Engineer: The target is a Bifidobacterium GNAT-family acetyltransferase: MEDRIIVRHIASQDFETKAAVQAQTWRETYKGLLPQWLVDRITPEFALSVTKRHDPATVFVAFVDGRLVGFAEFCDPARPPSDYPETAELASLYVLKQCQGLGIGRRLVESVFAAVSRPRLVLWVFDGNLKAQAFYRHMGFEPTGRFQLEDGGELRSSEFANFDASVSA

The starting minibinder has 75 residues: HKMTDEELVEKLKEEMGEEFDEFFDSLLEEWMSGGENGTNEAIDENLKGMTNDELYELLRRQYRKFRERKKEEAQ

Modelled complex:
């Protein structure tokens, strides 16, 4: 199993495949939930343009048997409001649904932690995403008590950290 | 009378004008960065059963934030 899973920094030859995976997953997730004209904007070409604008040094990709199945991105240092000392941020983490539960997400998070110049990691998880919250708790993250509110409160997310934020100053 | 998808798009274009495409590109880029295992399942849960009137109000709030970010970047 270990030899079948490869995690490494994204390289230019991965851009099209990563973008296709990202666009496919988003379209499948939001079909029937968002109006079709909005879903139609989520094309591989759009995702490719986004992928090309991001710094490859901040992006990891995961492969199983040579197929790209997931990716993660980080910010170093963490973005406001997470202004803790010596802290980076896991900005996104994605694994294809059919490949979840195989340890790929753990490998991606561990790769991010090894790559950041800082010993601490934070992330933001939407309050309704109970599956992700359970995963991050399993990885040693706990809510810090901070949250971001959208106007009207419909897309609230909570900050999680792998360190005790209450004593961080 | 429930707002149709066509009516929603018309209202958004009227409000956003020439910024329509730029805003939605920016919004989708932001939403796509909220990946998974930590999937965007929270967006799914919040969007279930949302009417186009409710979606319009959500998108208007996001558009105001987008405009404020543009103002800050221009200063």
């Amino acid at each position: 199993m270990e030899d079948r899973i490869i995690v490494r920094h994204i390289a230019s030859q991965d851009f099209e495949t990563k973008a296709a995976v990202q666009a496919q997953t988003w379209r499948e997730t939001y079909k029937g939930l968002l109006p079709q004209w909005l879903v139609d904007r989520i094309t591989p070409e759009f995702a490719l343009s986004v992928t090309k604008r991001h710094d490859p040094a901040t992006v990891f990709v995961a492969f199983v048997d040579g197929r790209l199945v997931g990716f993660a991105e980080f910010c170093d240092p963490a973005r406001p409001p997470s202004d803790y000392p010596e802290t980076a941020e896991l900005a996104s983490l994605y694994v294809l649904k059919q490949c979840q539960g195989l340890g790929i997400g753990r490998r991606l998070v561990e790769s991010v932690f090894a790559a950041v110049s800082r010993p601490r990691l934070v992330l933001w998880v939407f309050d309704g995403n109970l599956k992700a919250q359970a995963f991050y708790r399993h990885m040693g993250f706990e809510p810090t008590g901070r949250f971001q509110l959208e106007d009207g409160g419909e897309l609230r997310s909570s900050e999680f950290a792998n360190f005790d934020a209450s004593v961080s100053a | 009378h429930k707002m149709t998808d066509e009516e929603l798009v018309e209202k958004l274009k009227e409000e956003m004008g020439e910024e329509f495409d730029e805003f939605f590109d920016s919004l989708l880029e932001e939403w796509m960065s909220g990946g998974e295992n930590g999937t965007n399942e929270a967006i799914d849960e919040n969007l279930k059963g949302m009417t186009n009137d409710e979606l319009y109000e959500l998108l208007r709030r996001q558009y105001r934030k987008f405009r404020e970010r543009k103002k800050e970047e221009a200063q």

How does it sit?

Analyst: Every structure and binding outcome here is computed, not measured. Binder helix 2 lays F24, L28, W31 and M32 across target W26, W37, L38, I42 and F46, while its acidic residues pair with target R41 and R53. Helix 1 covers target W37, and helices 3 and 4 reach target Y30, F126 and L155.

Engineer: Binder N46 and L58 both touch target L155, and N46 hydrogen-bonds to the target's E154 backbone. How does N46K/L58Y bind?

Analyst: More tightly, by prediction, so it becomes the reference for subsequent mutants. The pose shifts, with K46 still on target L155 and Y58 against target D151. Lysine may suit this acidic neighbourhood, but neither substitution can be credited alone.

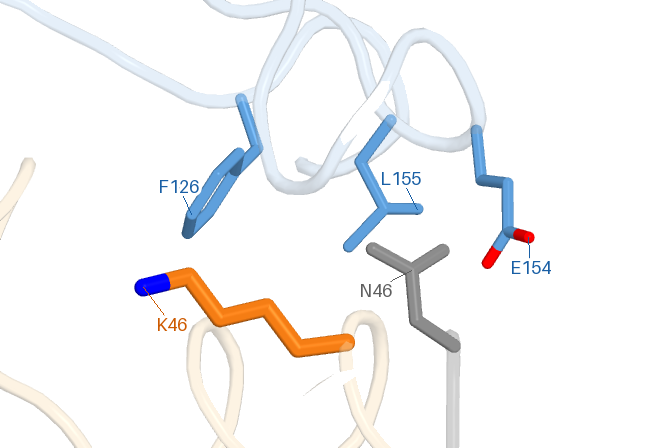
N46K, old side chain gray and new orange, with target F126, E154 and L155 in blue. Here and below, any dashes link polar atoms that lie close in one sampled model; some don't hold up in repeat predictions, and the text doesn't count them.

Engineer: Binder M32 contacts target Q22, W26, F46 and A47, while E45 grazes target F126 and L155. Does M32Q/E45H strengthen binding?

Analyst: No, predicted binding weakens. H45 rests on target F126 and L155, but Q32 keeps only target Q22 and W26. A polar amide may suit that greasy patch poorly, though either substitution could be responsible.

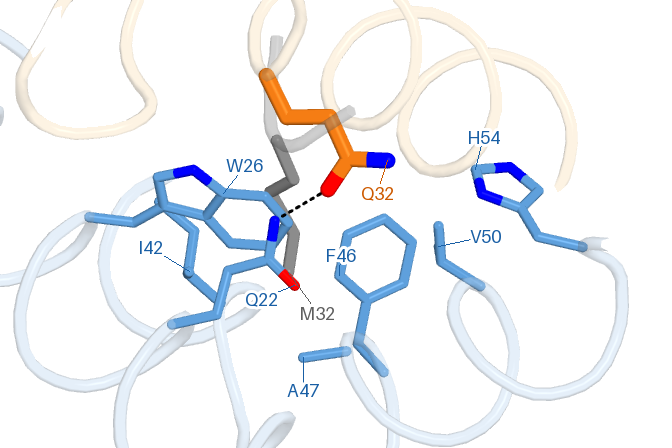
M32Q with target Q22, W26, F46 and A47.

Engineer: Binder L28 nestles among target L38, R41, I42 and F46, and D44 skims target Y30 and L33. Is L28W/D44S stronger or weaker?

Analyst: Neither; the predictions are about equal. W28 extends to target W26, Y30 and L34, and S44 meets target Y30. There seems to be room for a large ring, without net benefit in this pairing.

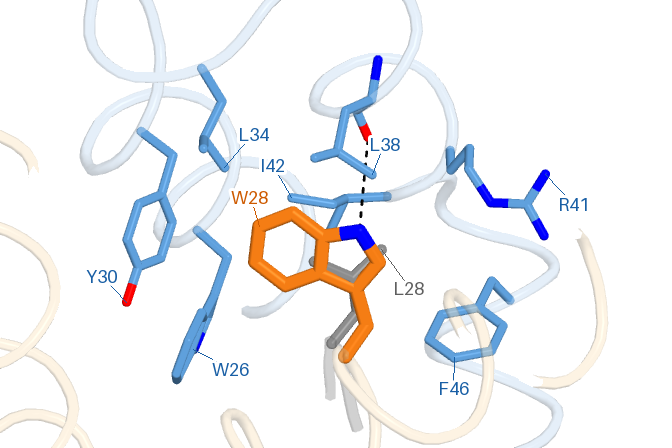
L28W with target W26, Y30, L38 and F46.

Engineer: Binder F20 touches target W37, while D25 salt-bridges target R41 and touches F46. Rate F20S/D25L.

Analyst: Neutral, by prediction. In a shifted pose, S20 hydrogen-bonds to target R41, and L25 lies against target F46 and V50. These contacts may offset the lost salt bridge.

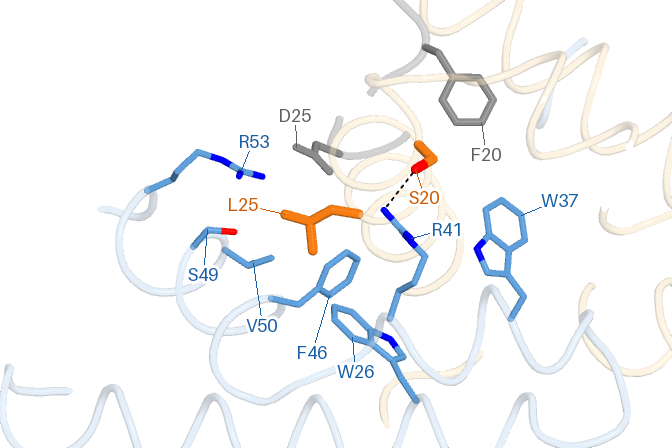
F20S/D25L with target W37, R41, F46 and V50.

Engineer: Binder loop residue N37 shares a backbone hydrogen bond with target L93. How would you categorise N37S?

Analyst: As affinity-neutral in the model. S37 loses that bond and only brushes target W124 and Q148, suggesting the bond is dispensable.

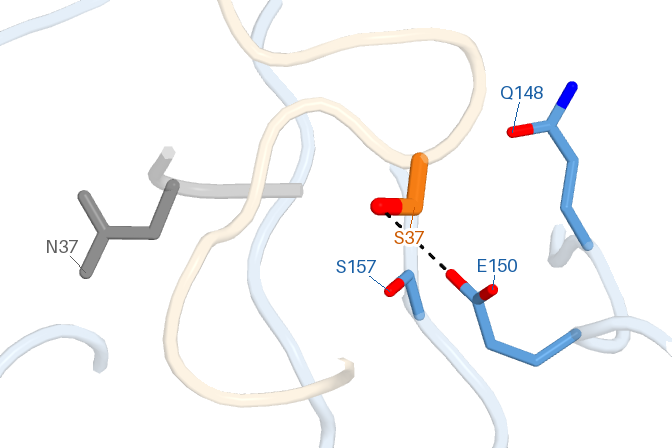
N37S with target Q148, E150 and S157.

Engineer: Binder D25 still pairs with target R41 and touches F46. Is D25E a gain or a loss?

Analyst: A predicted loss. E25 keeps target F46 but loses the salt bridge, and binder D21 loses its backbone hydrogen bond to target R41. The charge is unchanged, so the extra methylene probably misplaces the carboxylate.

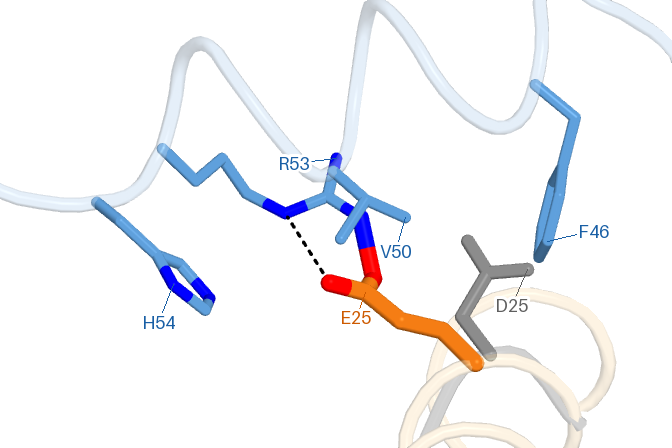
D25E with target F46, V50, R53 and H54.

Engineer: In helix 3, K46 touches target L155 and L47 touches target L34. How does K46E/L47V compare with the reference?

Analyst: It is expected to bind more weakly. V47 retains target L34, while E46 sits near target E150. Repulsion between the acids is plausible, although the smaller valine may contribute.

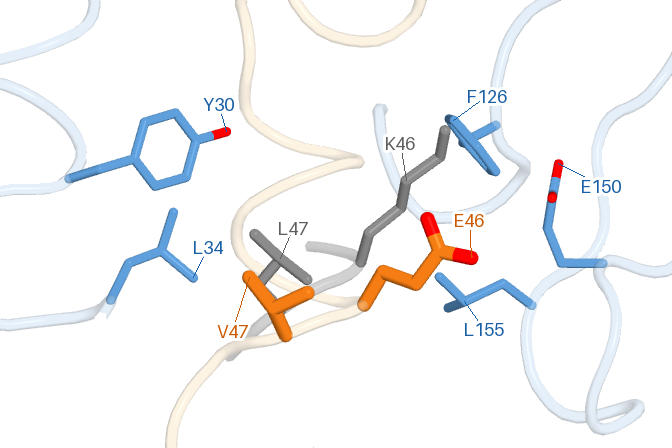
K46E/L47V with target L34, E150 and L155.

Engineer: Binder E41 hardly reaches target N129. Does E41A strengthen the hold?

Analyst: No, modelled binding stays roughly where it was. A41 settles against target F126; the glutamate apparently adds little in this reference.

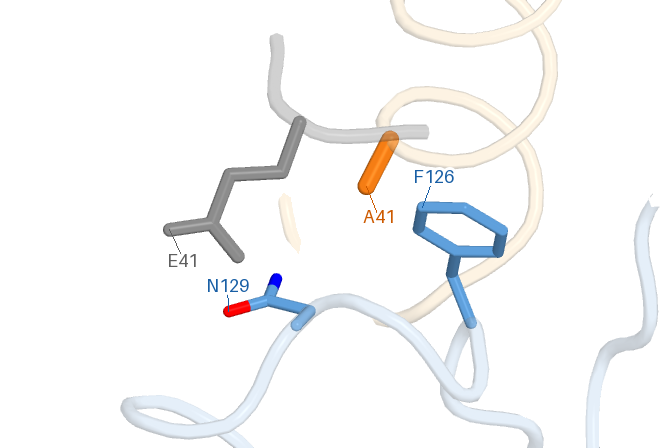
E41A with target F126 and N129.

Engineer: Binder loop residue E36 touches target V125 and hydrogen-bonds to N129. Is E36F stronger or weaker?

Analyst: About equal, as computed. F36 merely grazes target Y30 and F126. New contacts elsewhere, including binder I43 against target F126, may compensate for the lost bond.

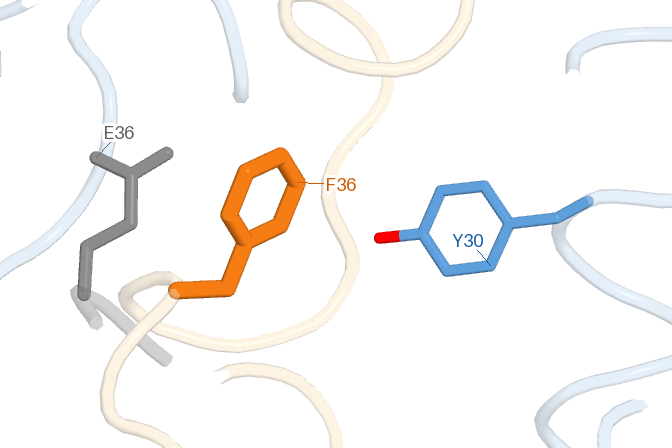
E36F with target Y30.

Engineer: Binder D44, in helix 3, has only glancing contact with target Y30 and L33. Rate D44Q.

Analyst: Predicted to be beneficial, and carried into the reference. Q44 lies against target T29, Y30 and L33, and binder W31 gains target Y30 and L34. A longer, uncharged side chain probably fits this largely nonpolar surface better.

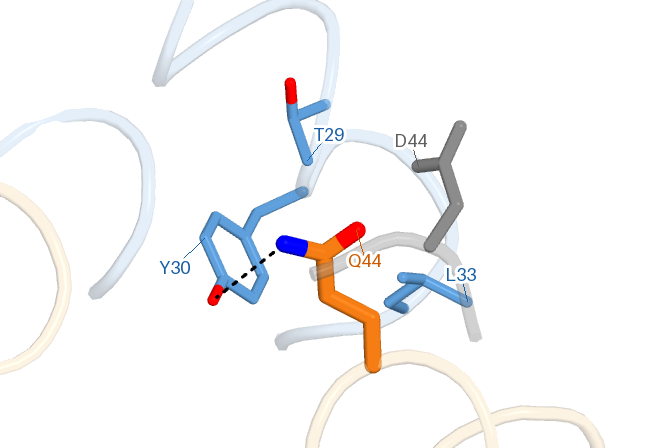
D44Q with target T29, Y30 and L33.

Engineer: Binder E45 now rests on target F126 and L155. How would you categorise E45D?

Analyst: As affinity-reducing in the model. D45 has no lasting target contact, presumably because it is too short. New salt bridges from binder K46 to target D151 and E154 apparently cannot make up for that.

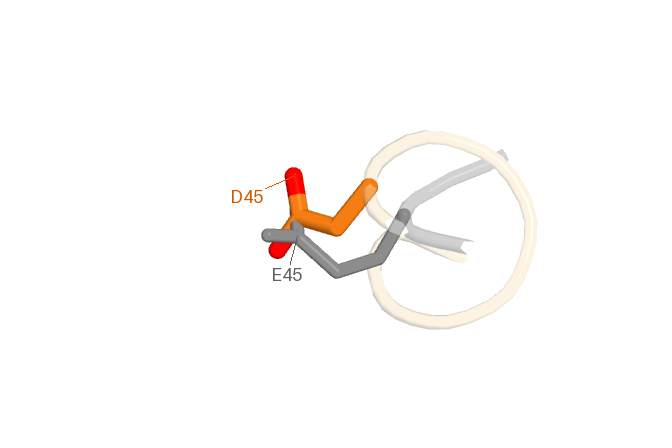
E45D, with no target residue close enough to draw.

Engineer: Binder G38 hydrogen-bonds through its backbone to target W124 and S157, and L47 touches target Y30 and L34. Is G38L/L47Q a gain or a loss?

Analyst: A large predicted loss. The pose shifts, L38 trades those bonds for contact with target L93 and F135, and Q47 bonds to the target's E154 backbone. Leucine may prevent the close approach glycine allows, and glutamine gives up hydrophobic packing, but their effects cannot be separated.

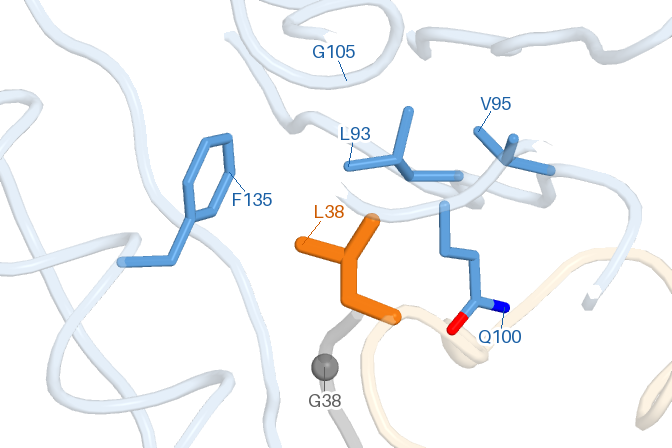
G38L with target L93, V95 and F135.

Engineer: Binder M32 sits against target Q22, W26, F46, A47 and V50. How does M32L bind?

Analyst: Much as the reference does, by prediction. Leucine keeps all those partners except A47, so another hydrophobic side chain seems adequate.

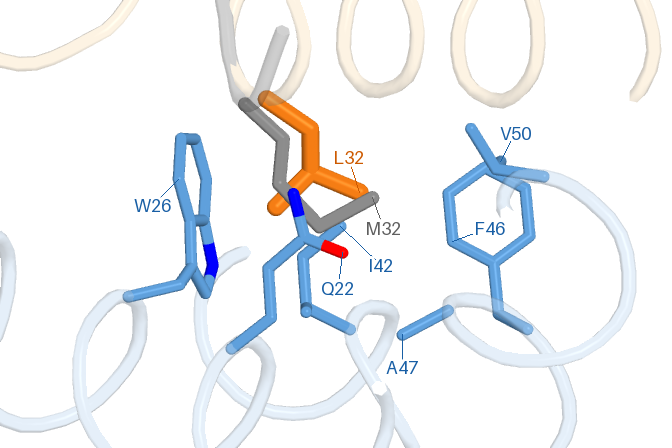
M32L with target Q22, W26, F46 and V50.

Engineer: Binder V9, in helix 1, touches target W37. Does V9W strengthen binding?

Analyst: Yes, in the model, and this mutant becomes the reference. W9 keeps target W37, which also gains contact with binder L8 and a hydrogen bond to binder D5's backbone. The larger ring may help helix 1 settle around that tryptophan.

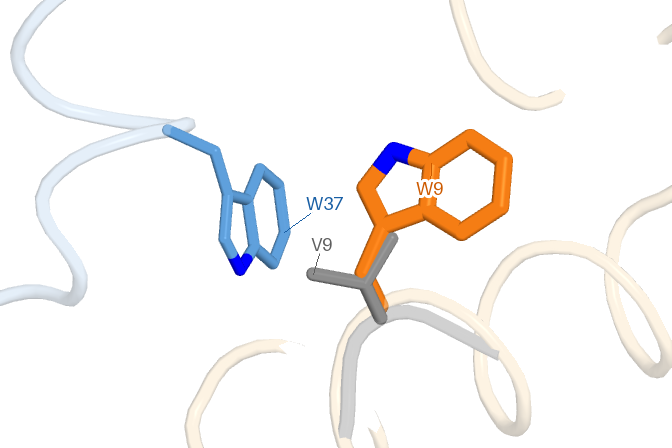
V9W with target W37.

Engineer: Binder F24 contacts target W37, L38 and R41, and L47 contacts target Y30 and L34. Is F24L/L47I stronger or weaker?

Analyst: Neither; computed binding is about equal. Both keep their partners, suggesting that hydrophobic character matters more here than exact shape.

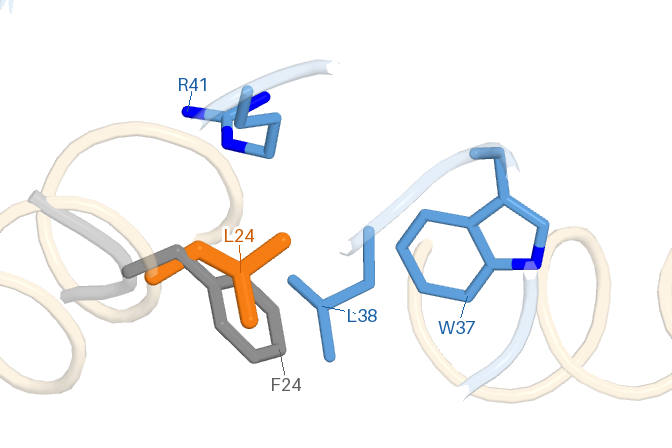
F24L with target W37, L38 and R41.

Engineer: In this reference, binder M32 touches target Q22, W26, F46 and A47. Rate M32Y.

Analyst: Expected to be neutral. Y32 hydrogen-bonds to target K18 and Q22, keeps W26, and reaches V50 and H54. Leaving target F46 and A47 may cancel those gains.

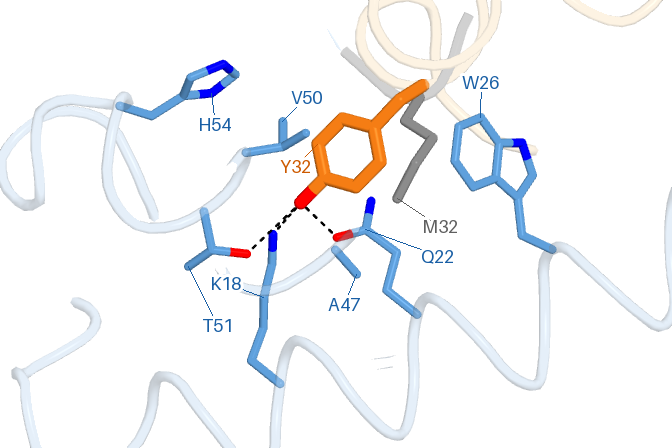
M32Y with target K18, Q22, W26, V50 and H54.

Engineer: Which design is best overall?

Analyst: V9W/D44Q/N46K/L58Y, which has a confidently modelled interface and is predicted to bind far better than the start: HKMTDEELWEKLKEEMGEEFDEFFDSLLEEWMSGGENGTNEAIQEKLKGMTNDELYEYLRRQYRKFRERKKEEAQ

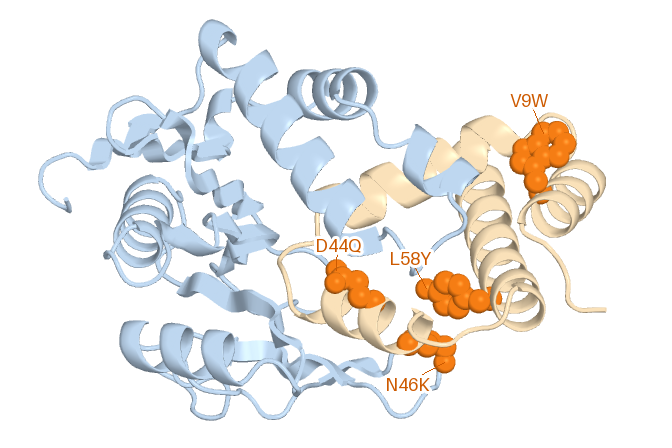
The final complex, target pale blue and binder pale orange, with V9W/D44Q/N46K/L58Y as orange spheres.

Engineer: What does this target want from a binder?

Analyst: The predictions favor hydrophobic cover over target W26, W37, L38 and F46, supplied by binder positions 24, 28, 31 and 32, with tryptophan at 9. Positions 24, 28 and 32 accept other hydrophobic or aromatic side chains, though extra contacts need not help.

Further along the binder, they favor glutamine at 44 against target T29 and Y30, glutamate at 45 reaching target F126 and L155, and the K46/Y58 pair beside target E150 and D151. They also favor keeping binder G38 close to target W124, and a hydrophobe at 47 against target L34.

They disfavor D25E and E45D, so length matters even when charge is conserved. On evidence from paired substitutions only, they also argue against glutamine at binder 32 or 47, bulk at 38, and an acid at 46 facing the target's acidic loop.